Researcher: The target is the lysozyme inhibitor LprI-like N-terminal domain-containing protein.

Target sequence: MKKFLSILFASTISMGALANCEIYFNDPVDVAKCYEDESYAKVTTNLKKLSEQSKEQISYNPNVLKDLTNSQKDWLTYRNSYCTTYSNYHGEKNNHSNCIVKLNNERAKQLKADIDAN

Starting nanobody, numbered sequentially: QVQLVESVGGLVQPGDSLRLSCAASGPTFRPYIVAWFRQVPGKEREFVSHIRPFYPPEYADSVEGRFTISRDSAKRTVYLQMNTLAPEDTAAYYCAAALRPASDYFDEDNYASWGQGTLVTVSS

Predicted structure:
Amino acid sequence: MKKFLSILFASTISMGALANCEIYFNDPVDVAKCYEDESYAKVTTNLKKLSEQSKEQISYNPNVLKDLTNSQKDWLTYRNSYCTTYSNYHGEKNNHSNCIVKLNNERAKQLKADIDAN
Amino acid sequence: QVQLVESVGGLVQPGDSLRLSCAASGPTFRPYIVAWFRQVPGKEREFVSHIRPFYPPEYADSVEGRFTISRDSAKRTVYLQMNTLAPEDTAAYYCAAALRPASDYFDEDNYASWGQGTLVTVSS
């Protein structure tokens, strides 16, 4: 933890191309998908950090990386199916994409807490 | 509409390095995903590398560790630094831009704009 993987974590603070997705796209559908990409990058960034930390456990927990990978696959399946369900019950514009972004942000926070706990 | 122009390629020796550039132009264009593909004559075009916001660059297994893709947003230019070139890297190199988000960035069908291609020859 004190090694501060955040120093090595350039991808969480997207490179100089970060800004509003509106600099890339005018179509609202494309803008929404760009924000899905942005929020999911936070998930993969934290997943990578946690994976690097987890290598310290391999000698006494040889399945630790496999377990993490499987949990991420299961979470992604859940995210996609739930956001389809969410869009069936909620009528706001871009409801499916809003759901994806929300769940991505929540997962990123969850993985951050795991990183911080070791 | 987006126009992509690759730099001139070249003839090099095995072990040499070469840097390709891909300049984008257009009144409102800012490329979201830019990729390099290559094609050996008589073969299918294959993915080499791509760069997109928020993520690290990605590479084909055959070039990972030797090639580096980078972007200069101020110049609207993407570069491919090719190190430790070998005869099997001989190909026409194309840059391509995706104008919409895609689900598969390795698939050439998701790239709407293409450069003319530039030949890189690695002799022995």

Modeller: All structures here are computed, and every statement about binding is a prediction from a modelled interface, not a measurement.

Researcher: What does P31K do, in the binder's CDR1?

Modeller: It is predicted to impair binding severely. Pro31 only grazes target Tyr24, yet with lysine the model finds no reliable pose. So slight a contact hardly explains this; perhaps proline holds the loop in shape.

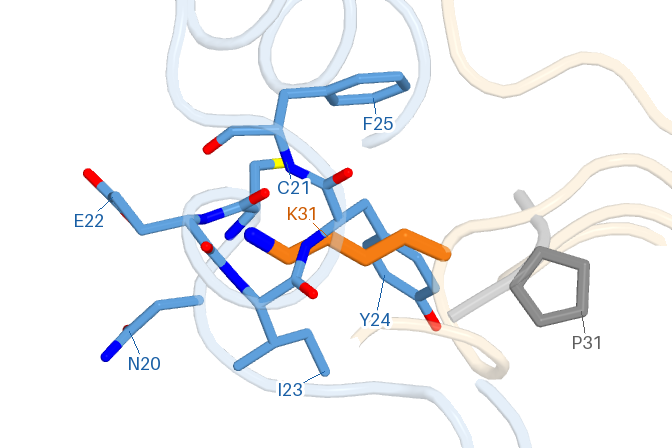
P31K laid onto the earlier pose near target Ile23, Tyr24 and Phe25, with the old side chain gray, the new orange and target residues blue. In every panel, a dashed line is a polar contact in that particular model; the description keeps to bonds found in a majority of the models.

Researcher: And Y32F+Y55R+P101A, one change in each CDR?

Modeller: That candidate scores below the starting design and has no dependable pose. Originally, binder Tyr32 and Tyr55 both hydrogen-bond to target Asp37, while Pro101 rests against target Phe25, Asp30 and Lys33. Removing a hydroxyl, adding a charge or shrinking a side chain could each be responsible.

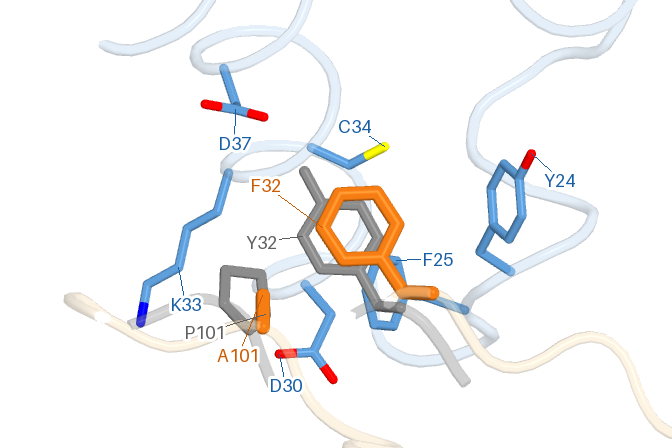
Y32F and P101A with target Tyr24, Phe25, Asp30, Lys33 and Asp37.

Researcher: What about F29R in CDR1?

Modeller: Predicted binding is improved, and this becomes the incumbent. Phe29 has no lasting contact, whereas arginine lies along target Tyr24 and Phe25 and hydrogen-bonds to Asn26. Its long stem and polar tip seem suited to this mixed surface. The pose also shifts, and binder Arg100 gains a salt bridge to target Asp27.

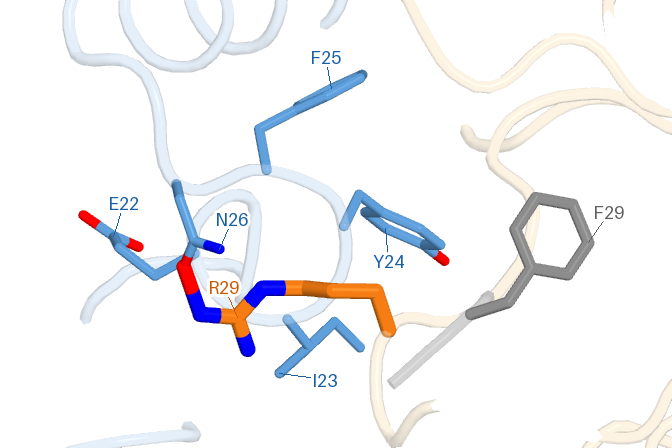
F29R with target Tyr24, Phe25 and Asn26.

Researcher: How does F54E fare, in CDR2?

Modeller: It is far less likely to bind, by the model, which cannot place it with confidence. Phe54 sits against target Cys21, Cys34, Asp37 and Glu38. Glutamate gives up the ring and would bring negative charge beside acidic residues, both plausible costs.

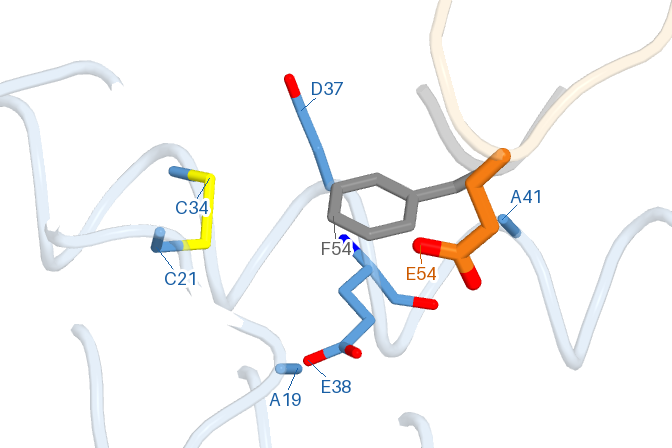
F54E laid onto the earlier pose beside target Cys21, Cys34, Asp37 and Glu38.

Researcher: And R100K in CDR3?

Modeller: Predicted binding is essentially unchanged, so arginine stays. Arg100 forms salt bridges with target Asp27 and Asp30; lysine keeps only the one to Asp30. The Asp27 bridge appears dispensable here.

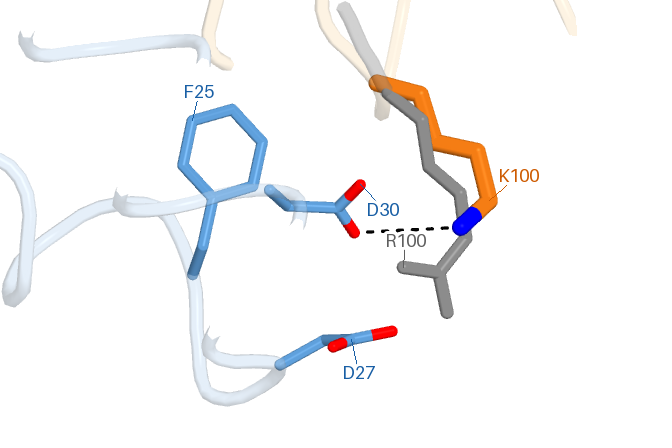
R100K with target Asp27 and Asp30.

Researcher: What happens with its neighbour, P101W?

Modeller: It is predicted to boost binding, and is kept. Tryptophan preserves proline's contacts with target Phe25, Asp30 and Lys33, and extends to Asp37 with a hydrogen bond. The indole's broad face and NH donor probably both help. Elsewhere, binder Arg52 gains a salt bridge to that same aspartate.

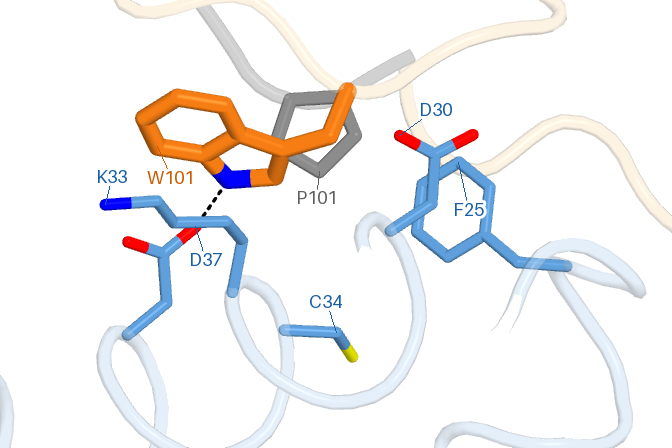
P101W with target Phe25, Asp30, Lys33 and Asp37.

Researcher: What does F54G give?

Modeller: It scores far below the incumbent, with no trustworthy pose. Glycine leaves no side chain to cover target Cys21, Cys34, Asp37 and Glu38. Since it adds no charge, losing the ring may be enough to explain the glutamate result too.

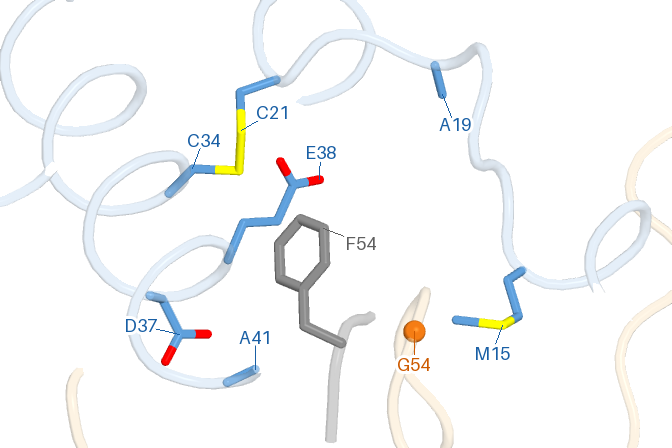
F54G with target Cys21, Cys34, Asp37 and Glu38.

Researcher: And R29S+W101P+D107E?

Modeller: Together they are predicted to diminish binding. Ser29 loses arginine's contacts along target Glu22, Ile23, Tyr24 and Asn26, and Pro101 no longer reaches Asp37. Binder position 107, in CDR3, makes no steady contact either way. The lost contacts are the likely cause, though their shares are unknown.

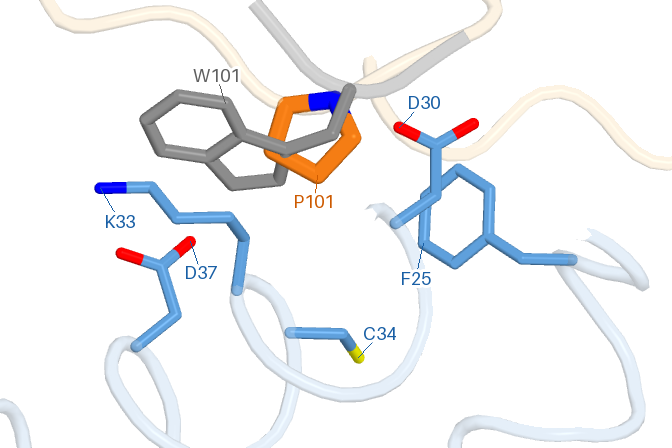
W101P with target Phe25, Asp30, Lys33 and Asp37.

Researcher: How about R29M+R100H+W101I?

Modeller: This scores about level with the incumbent, which stays. Met29 lies along target Ile23 to Asn26 without arginine's hydrogen bonds. His100 trades salt bridges for a hydrogen bond to target Asp30. Ile101 touches target Phe25, Lys33 and Cys34, but both it and binder Phe54 lose contact with Asp37. Nonpolar coverage may offset the lost polar bonds.

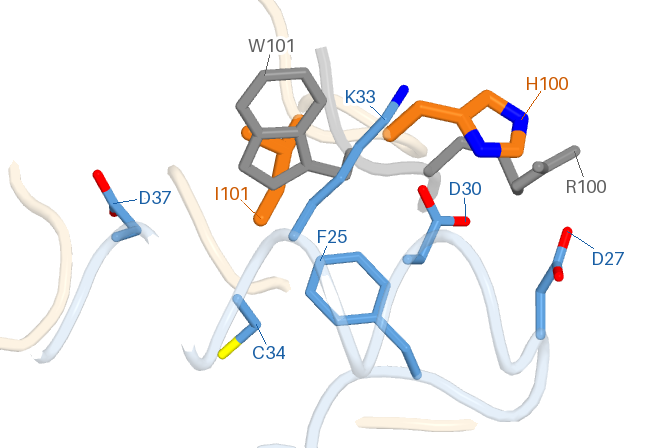
W101I and R100H with target Phe25, Asp30, Lys33 and Cys34.

Researcher: What about R30P in CDR1?

Modeller: It is more likely to bind, by the model, and takes over as incumbent. Proline still rests on target Tyr24 but loses the backbone hydrogen bond that Arg30 makes with target Ile23. The contacts don't account for the gain; proline may stiffen the loop in a useful shape.

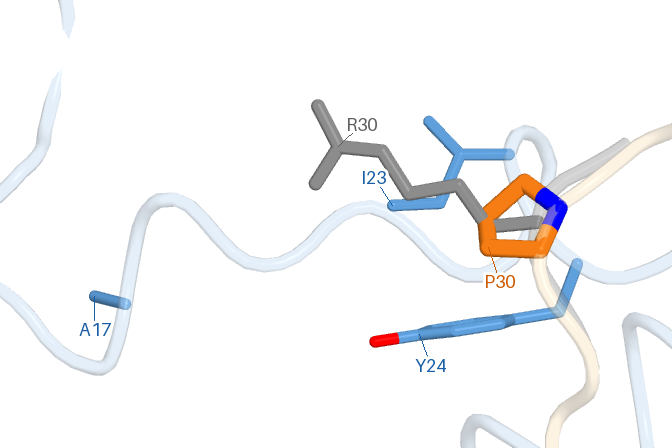
R30P with target Ile23 and Tyr24.

Researcher: And P30G+W101P+S103D?

Modeller: Predicted binding is sharply reduced. Gly30 merely brushes target Ile23 and Tyr24, Pro101 retains only Phe25 and Lys33, and CDR3 position 103 stays out of steady contact. The salt bridges from binder Arg52 to target Asp37 and from Arg100 to Asp27 also vanish. A looser CDR1 and a smaller CDR3 footprint may compound each other.

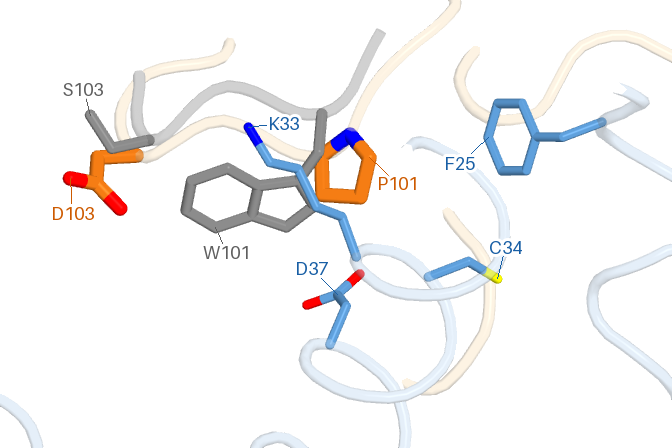
W101P and S103D, with the old binder laid onto the new pose, near target Phe25, Lys33 and Asp37.

Researcher: What comes of P53G+Y55W+R100I?

Modeller: The combination is predicted to impair binding. In CDR2, Trp55 keeps tyrosine's contacts with target Asp37, Tyr40 and Ala41 and adds Thr44. However, Gly53 leaves target Tyr24, Ile100 abandons Asp27 and Asp30, and binder Phe54 slips off Cys34 and Asp37. These losses apparently outweigh the new contacts, including a hydrogen bond from binder framework Arg71 to target Tyr24, but no change is isolated.

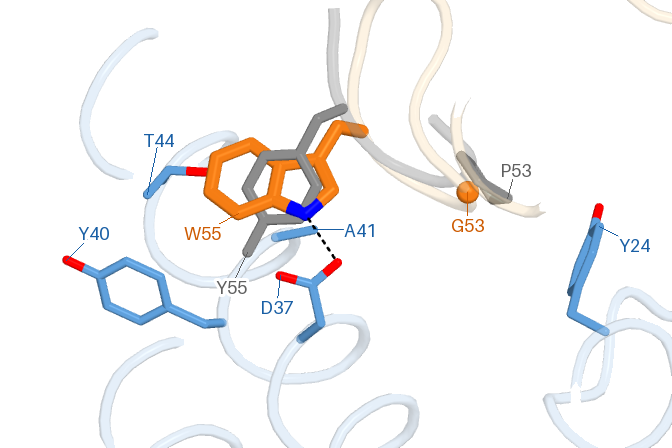
Y55W and P53G with target Tyr24, Asp37, Tyr40, Ala41 and Thr44.

Researcher: And I33V+Y55F+L99E?

Modeller: It scores above the incumbent, and all three changes carry forward. Phe55 still lies against target Asp37, Tyr40 and Ala41 without tyrosine's hydrogen bonds to the backbone, so the hydroxyl seems unnecessary. Binder position 33, in CDR1, makes no steady contact, and Glu99, in CDR3, only skims target Phe25 and Asp30. Binder Pro30 picks up target Ile23, while Arg29 stops lying against Asn26. Nothing here clearly explains the gain or singles out one change.

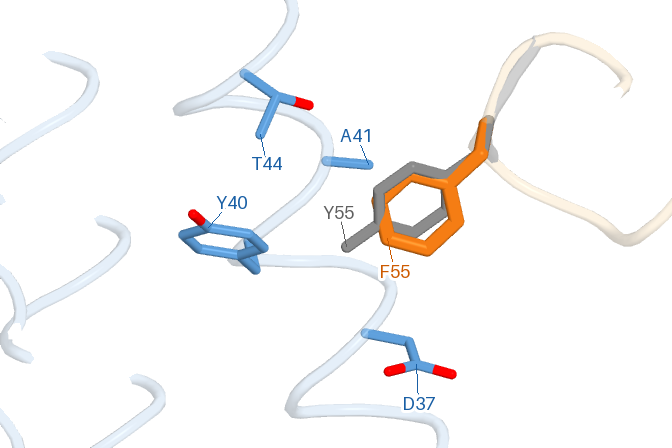
Y55F with target Asp37, Tyr40 and Ala41.

Researcher: What does F54L do?

Modeller: It is predicted to diminish binding greatly. Of phenylalanine's partners, target Cys21, Cys34, Asp37 and Glu38, leucine keeps only Glu38. Binder Phe55 also loses target Tyr40, and small gains at binder Arg29 and Arg100 don't compensate. Taken with glutamate and glycine, this suggests the site needs the ring's size and flat shape, beyond hydrophobicity alone.

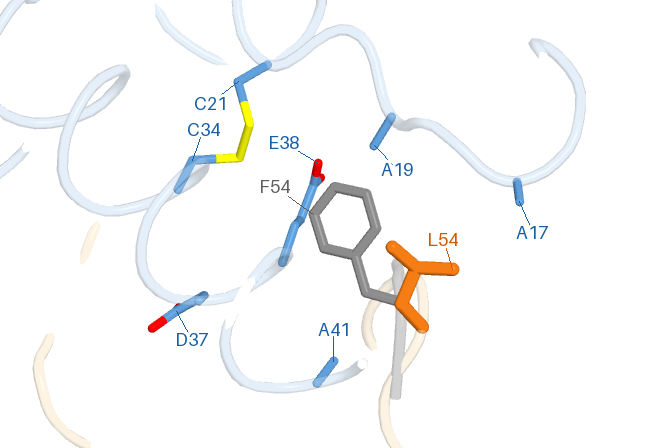
F54L with target Cys21, Cys34, Asp37 and Glu38.

Researcher: And F55L?

Modeller: Predicted binding is reduced, so phenylalanine stays. Leucine touches the same target residues, Asp37, Tyr40 and Ala41, leaving the drop unexplained by contacts alone. A flat ring may cover this helical surface more closely.

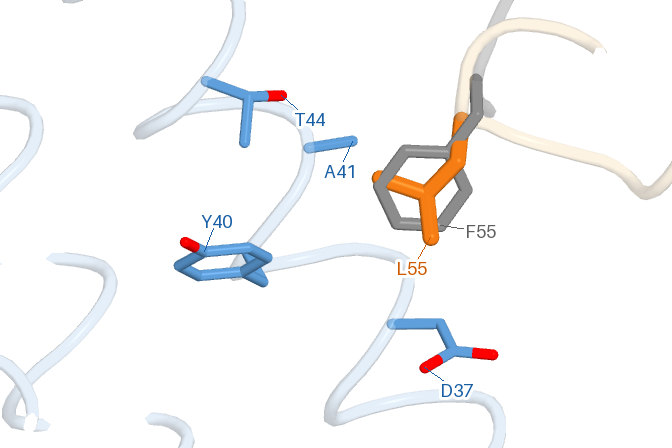
F55L with target Asp37, Tyr40 and Ala41.

Researcher: Which design is best overall?

Modeller: The one carrying F29R+R30P+I33V+Y55F+L99E+P101W. It scores far above the start, with a confidently predicted interface.

Final sequence: QVQLVESVGGLVQPGDSLRLSCAASGPTRPPYVVAWFRQVPGKEREFVSHIRPFFPPEYADSVEGRFTISRDSAKRTVYLQMNTLAPEDTAAYYCAAAERWASDYFDEDNYASWGQGTLVTVSS

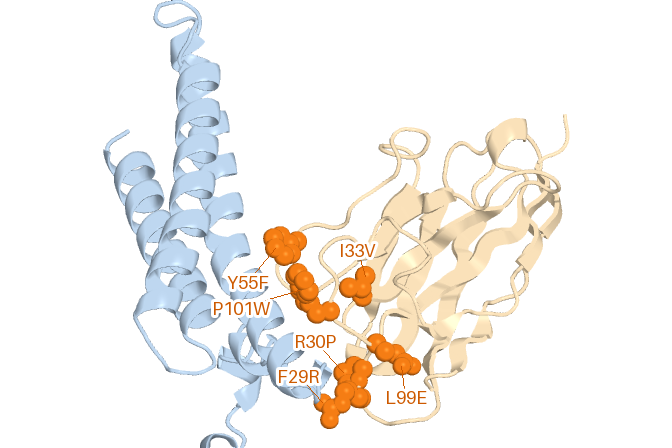
The final complex, with the target pale blue, the binder pale orange and side chains that differ from the start as orange spheres.

Researcher: What does this target want from a binder?

Modeller: The predictions favor aromatic rings on its helical surface: above all binder Phe54 against target Cys21, Cys34, Asp37 and Glu38, with Phe55 over Tyr40 and Ala41. Along target Glu22 to Asn26, they favor a long side chain at binder position 29, such as arginine, with Pro30, Tyr32 and Pro53 gathered around target Tyr24.

The target's aspartates suit donors and positive charge: binder Tyr32, Arg52 and Trp101 meet Asp37, and arginine or lysine at binder position 100 meets Asp30. Methionine at 29, histidine at 100 and isoleucine at 101 are tolerated together.

The predictions argue against losing the ring at binder position 54 or 55, and against lysine in place of Pro31. More tentatively, since these come in combinations, they disfavor small residues at 29 and 101, glycine at 30 or 53, and a nonpolar residue at 100.